# Nanobody replacements against the toxin RelE

The target is the addiction module toxin RelE from Bifidobacteriaceae, possibly one domain of the full protein.

Target sequence: MPKPPFYSPIYLRDVKKYKQKHYDIEQVINIVRLICNGADSRELATYRDHILKGSYKGVHELHVSADVLLLYQVKEDCIIFLRLGSHDDLF

Starting nanobody, numbered sequentially along the chain: QVQLQESGGGLVQAGGSLRLSCAASGSIEDFYQLTWYRQAPGKQREWVATMSSDGSTIYASSVEGRFTLSRDNAKNTVYLQMNSLKPEDTAVYYCNLEGLFTSYWGQGTQVTVSS

All structures were modelled, and computation rather than measurement decided whether each replacement strengthened, weakened or maintained binding.

## Round 1: Q33N + T50Q + I58T

These replacements gave a large predicted loss. In the starting nanobody, Q33 in CDR1 lay against target F6 and Y7 and hydrogen-bonded to the Y7 backbone. In CDR2, T50 touched target P5, while I58 covered target P5, V32, R33 and C36. The variant could not be placed reliably. Shortening the amide at 33 or shrinking the hydrophobic surface at 58 may have contributed.

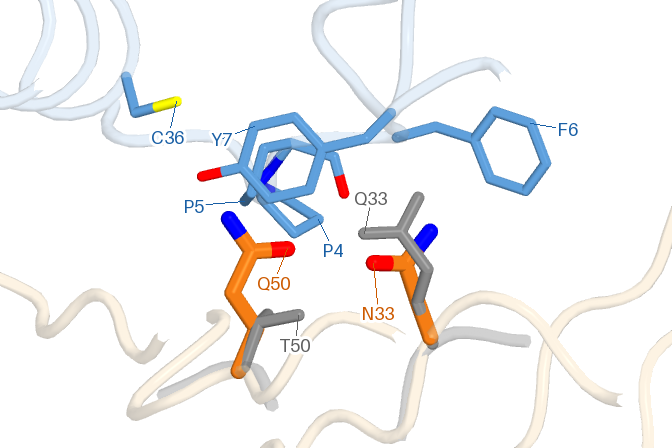
Q33N + T50Q overlaid on the earlier pose near target P5, F6 and Y7, with old side chains gray, new ones orange and target residues blue. Dashes in these pictures mark polar contacts in a single prediction; the text goes by what most predictions agree on, which may be fewer bonds.

## Round 2: F31W + Q33W + S52M

The modelled interface deteriorated sharply. Binder F31 had rested on target P9 and L12, and binder S52 on target Y7. All three new side chains were bulkier, and tryptophan removed the amide of binder Q33. Crowding is plausible, though no dependable pose emerged to show it.

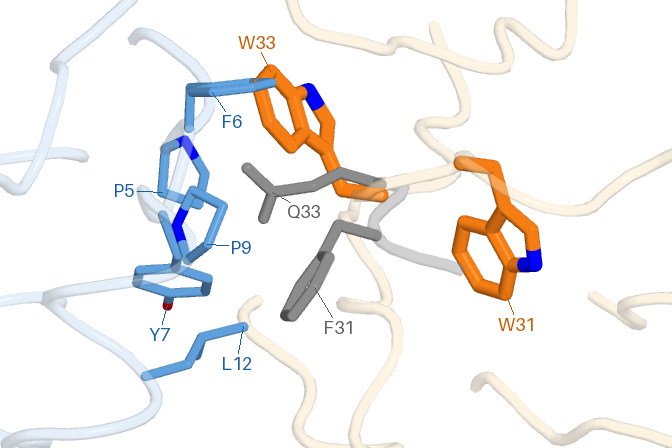
F31W + Q33W superimposed on the earlier pose beside target F6, Y7, P9 and L12.

## Round 3: D30S + Q33L

The predicted effect was strongly negative, and the binding position became uncertain. Binder D30 in CDR1 had no lasting target contact. That points tentatively to position 33, where leucine cannot make glutamine's hydrogen bond to the target backbone.

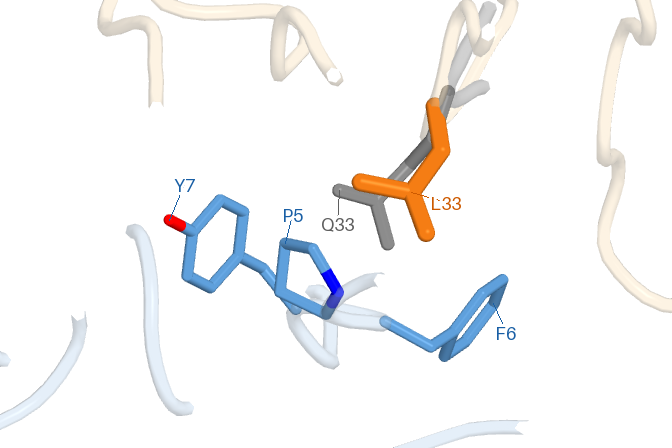
Q33L overlaid on the earlier pose near target P5, F6 and Y7.

## Round 4: S52A + I58V

This pair brought a predicted gain and became the running best. Binder A52 still touched target Y7, while V58 kept only target R33 from isoleucine's contacts. Elsewhere in CDR2, D54 formed a salt bridge with target K19. Slightly smaller nonpolar side chains may have let the loop settle better, but neither replacement was tested alone.

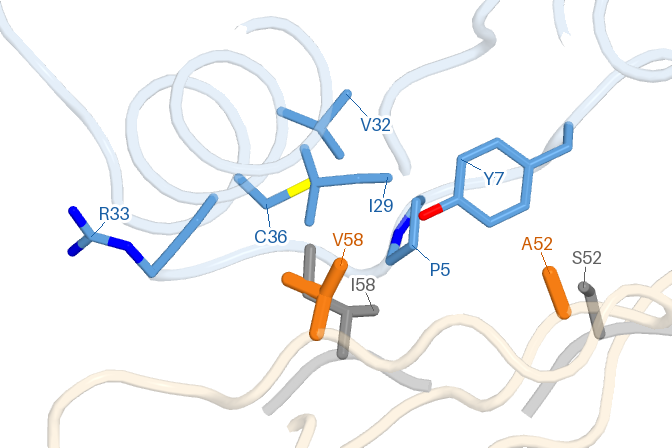
I58V + S52A with target P5, Y7, V32, R33 and C36.

## Round 5: Y32F + A52E + V58K

By the model, this variant was far less likely to bind. In the running best, binder Y32 in CDR1 sat against target P9 and L12, and phenylalanine only removed its hydroxyl. The other replacements put long, charged side chains where small nonpolar ones had met target Y7 and R33. These seem likelier causes, although the pose was unresolved.

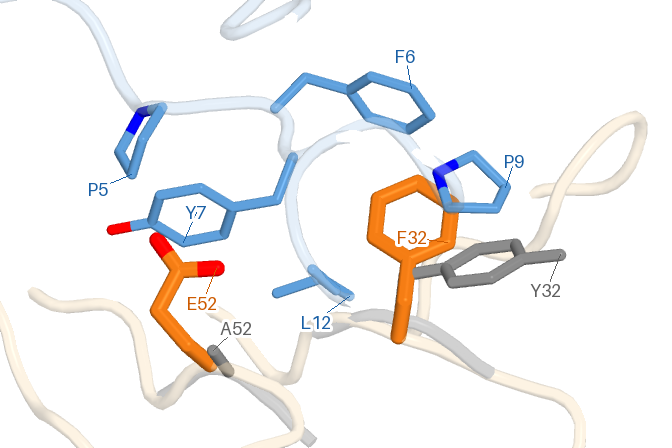
Y32F + A52E superimposed on the earlier pose near target Y7, P9 and L12.

## Round 6: T35S + T50S + L100F

A large predicted loss followed. Binder S50 still met target P5, and F100 in CDR3 met target P9 as leucine had. Binder T35 had only grazed target P4, and serine lost that touch. Binder Y37 also parted from P4, and the salt bridge from binder D54 to target K19 disappeared. Removing two methyl groups may have loosened the fit around the target's prolines.

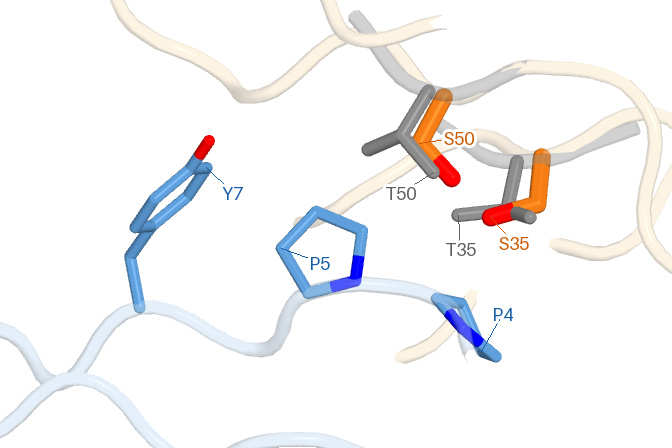
T50S + T35S beside target P4, P5 and Y7.

## Round 7: V58K

On its own, V58K had a strongly negative predicted effect and left no trustworthy pose. Valine had leaned against target R33, so lysine probably brought like charges together while removing a compact hydrophobic contact. This replacement could suffice to explain round 5.

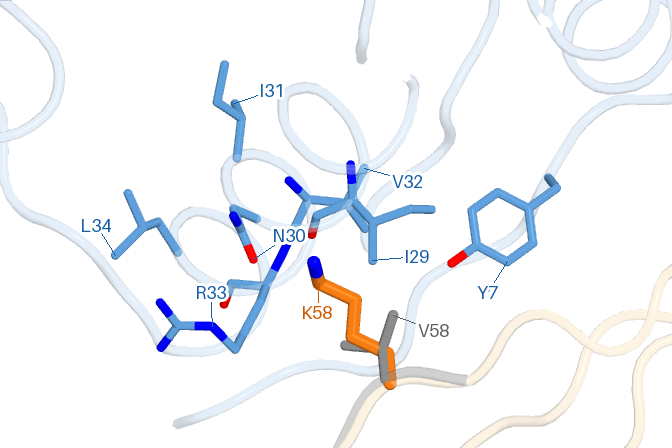
V58K overlaid on the earlier pose near target I29, V32 and R33.

## Round 8: Y32V + T50E + D54E

The modelled interface worsened greatly, and the nanobody had no well-defined placement. The replacements removed the ring facing target P9 and L12, put a charge beside target P5, and lengthened the acid paired with target K19. Any of these could have disturbed the fit.

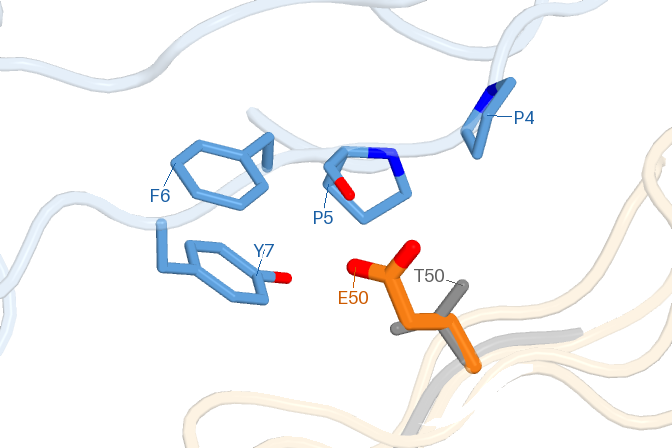
T50E superimposed on the earlier pose beside target P4, P5, F6 and Y7.

## Round 9: E29D + D30N + V58K

The model rated this combination much less likely to bind. Binder E29 and D30 in CDR1 had made no persistent target contact. Changing them did not compensate for lysine near target R33, and the pose was again uncertain.

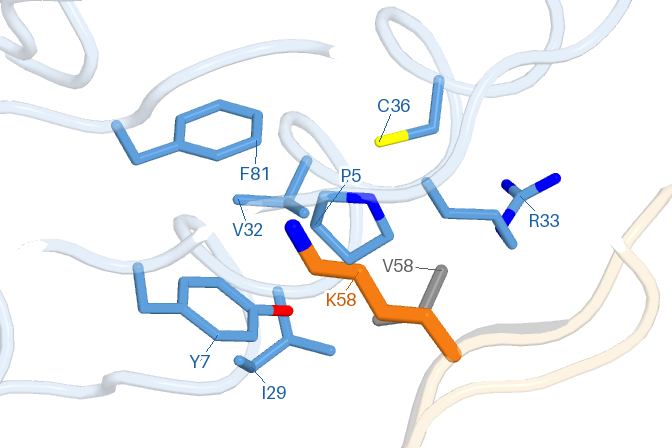
V58K overlaid on the earlier pose near target P5, V32, R33 and C36.

## Round 10: T50I

This single replacement produced a large predicted loss, with no reliable complex. Threonine had touched target P5. Isoleucine keeps its branching but exchanges the hydroxyl for a larger nonpolar group, suggesting that size, polarity or both matter here.

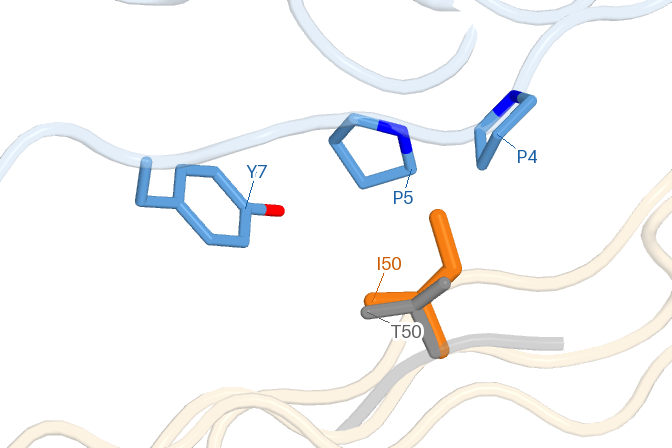
T50I superimposed on the earlier pose near target P4, P5 and Y7.

## Round 11: E98G

The predicted effect was positive, and E98G was carried into the running best. Binder E98 in CDR3 had lain against target F6. Glycine gave up that contact, and binder L100 left target P9, so the contacts do not explain the gain. Removing a charge beside an aromatic ring, or freeing the loop, might have helped.

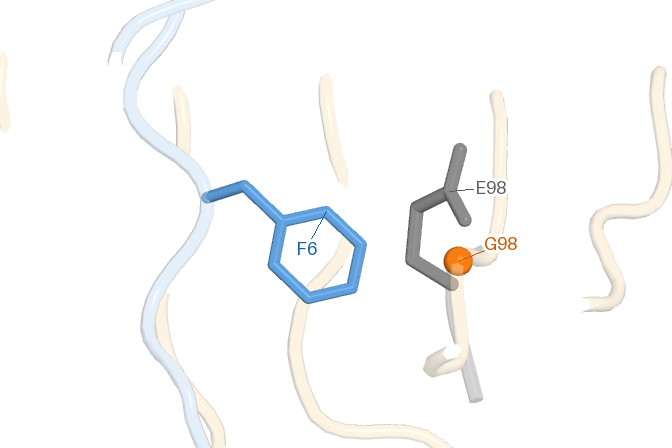
E98G next to target F6.

## Round 12: A52V

With A52V, the modelled interface deteriorated markedly. Valine touched target Y7 as alanine had, and binder S61 even gained packing against target N37. The contacts offer no clear cause, but a branched side chain may be too bulky beside Y7.

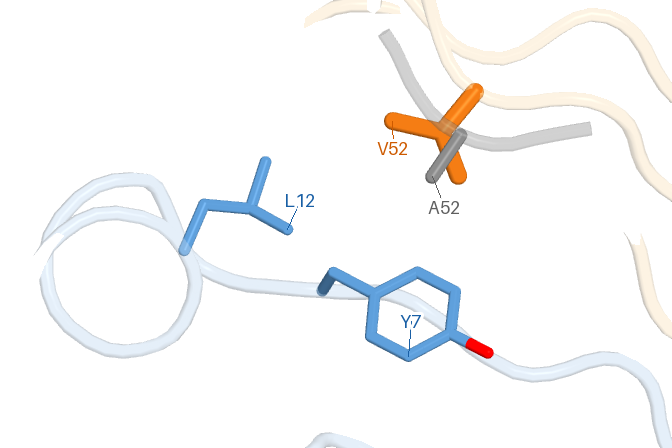
A52V with target Y7 and L12.

## Round 13: A52N + V58K

The result was a large predicted loss, without a dependable pose. Asparagine added bulk and polarity where binder A52 had met target Y7. Its effect cannot be separated from that of lysine near target R33, which was already damaging alone.

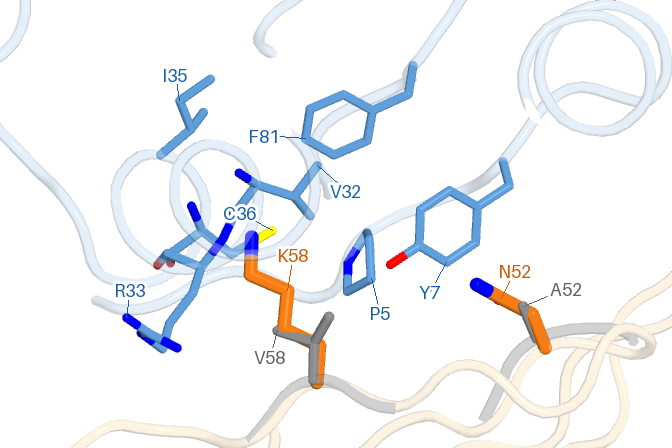
V58K + A52N overlaid on the earlier pose near target Y7, V32 and R33.

## Round 14: T50F + Y59N

This pair was far less likely to bind, by the model. Binder F50 reached target Y7 as well as P5, but position 59 in CDR2 lost its backbone hydrogen bond to target N37. The larger ring may have displaced the neighbouring strand, so an added contact need not mean a better fit.

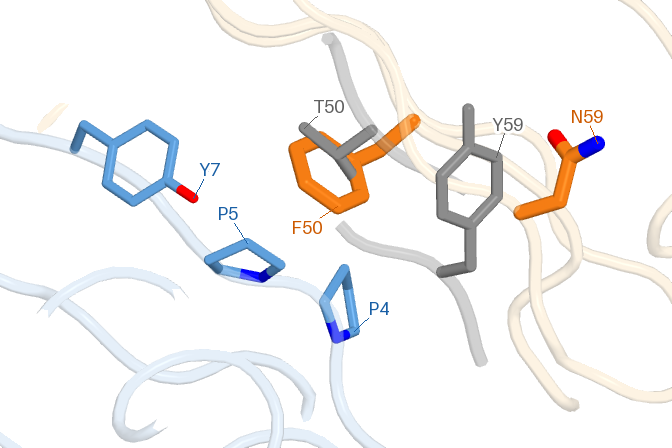
T50F + Y59N with target P4, P5 and Y7.

## Round 15: Q33N + A52E + V58K

The predicted effect was heavily negative, and no convincing placement was found. In the running best, binder Q33 touched target F6 and hydrogen-bonded to the backbone of target P5 and Y7. Asparagine may fall short of that backbone, but the charges introduced near target Y7 and R33 obscure its role.

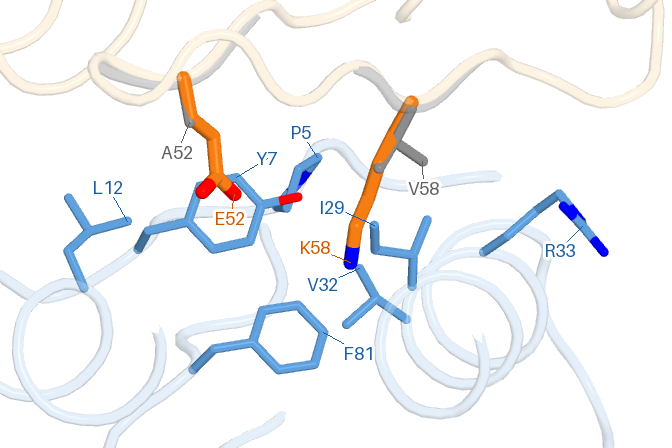
V58K + A52E superimposed on the earlier pose near target Y7, V32 and R33.

## Round 16: Y32F + D54T + T102D

The modelled interface improved, making this the running best. Binder F32 preserved the ring contact with target P9 and L12. Binder T54 traded the salt bridge to target K19 for packing against target K16, and binder S56 gained contact with target I29. Position 102 in CDR3 had no stable target contact before or after. Closer CDR2 packing may explain the gain, though no single replacement can be credited.

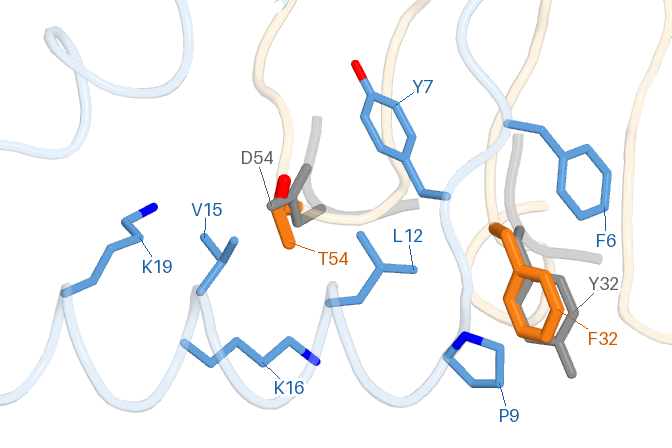
Y32F + D54T with target P9, L12, K16 and K19.

## Round 17: T50S + T54R + Y59N

These replacements led to a large predicted loss. Binder S50 stayed against target P5, N59 kept the backbone hydrogen bond to target N37, and S61 gained packing there. However, binder R54 lost target K16, and V58 lost a contact with target P5 that it had in the running best. Repulsion between arginine and the target's K16 and K19 is one plausible cause.

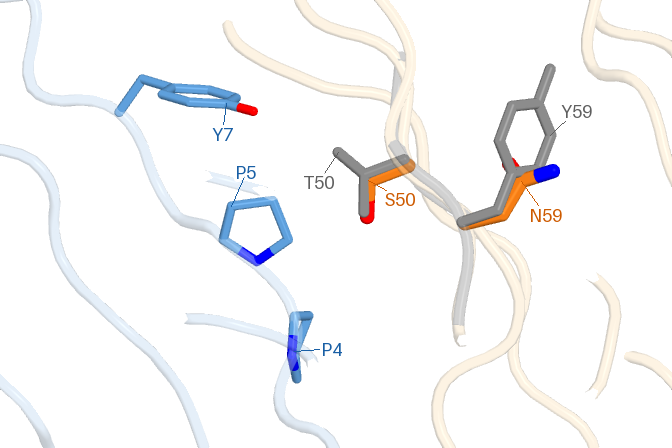
T50S + Y59N beside target P4, P5 and Y7.

## Round 18: Y59A

Predicted binding was essentially unchanged, and the running best kept Y59. Alanine retained the hydrogen bond to target N37. Because that bond uses the binder's backbone, the tyrosine ring appears dispensable.

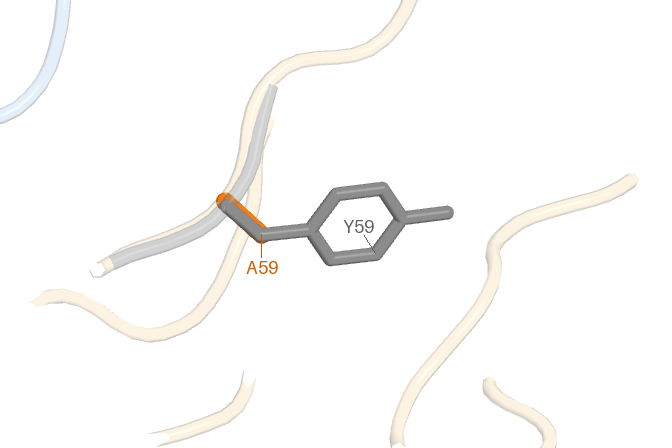
Y59A, with no target residue close enough to be drawn.

## The final design

The best design came from round 16 and carried Y32F + S52A + D54T + I58V + E98G + T102D. It had a confidently modelled interface and a large predicted gain over the start.

Final sequence: QVQLQESGGGLVQAGGSLRLSCAASGSIEDFFQLTWYRQAPGKQREWVATMASTGSTVYASSVEGRFTLSRDNAKNTVYLQMNSLKPEDTAVYYCNLGGLFDSYWGQGTQVTVSS

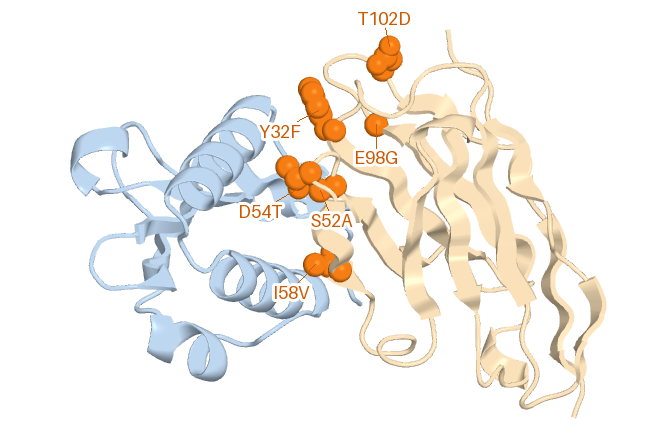
The final complex, with the target pale blue, the binder pale orange and side chains that differ from the start as orange spheres.

## What this target wants from a binder

The predictions favor a binder that grips the target's N-terminal stretch and nearby helices. Binder framework residues W47 and Y37 supply aromatic surfaces, with W47 covering target P2 to P5 and C36, and Y37 meeting P4. Binder S61 and the backbone at 59 hydrogen-bond to target N37, while binder E64 pairs with target R33. Of these positions, only 59 was varied, and it tolerated alanine.

In CDR1, the model favors an aromatic ring at 32 against target P9 and L12, and glutamine at 33 to reach the target Y7 backbone, although neither was tested in isolation. In CDR2, it favors compact side chains: T50 at target P5, A52 at Y7, T54 at K16, S56 at I29, and V58 at P5 and R33. In CDR3, glycine is preferred to glutamate at 98.

The clearest things to avoid, by these predictions, are isoleucine at binder position 50, valine at 52 and lysine at 58, each costly alone. Every variant that replaced binder Q33 or T50 fared much worse, and arginine at 54, near the target's lysines, is also suspect.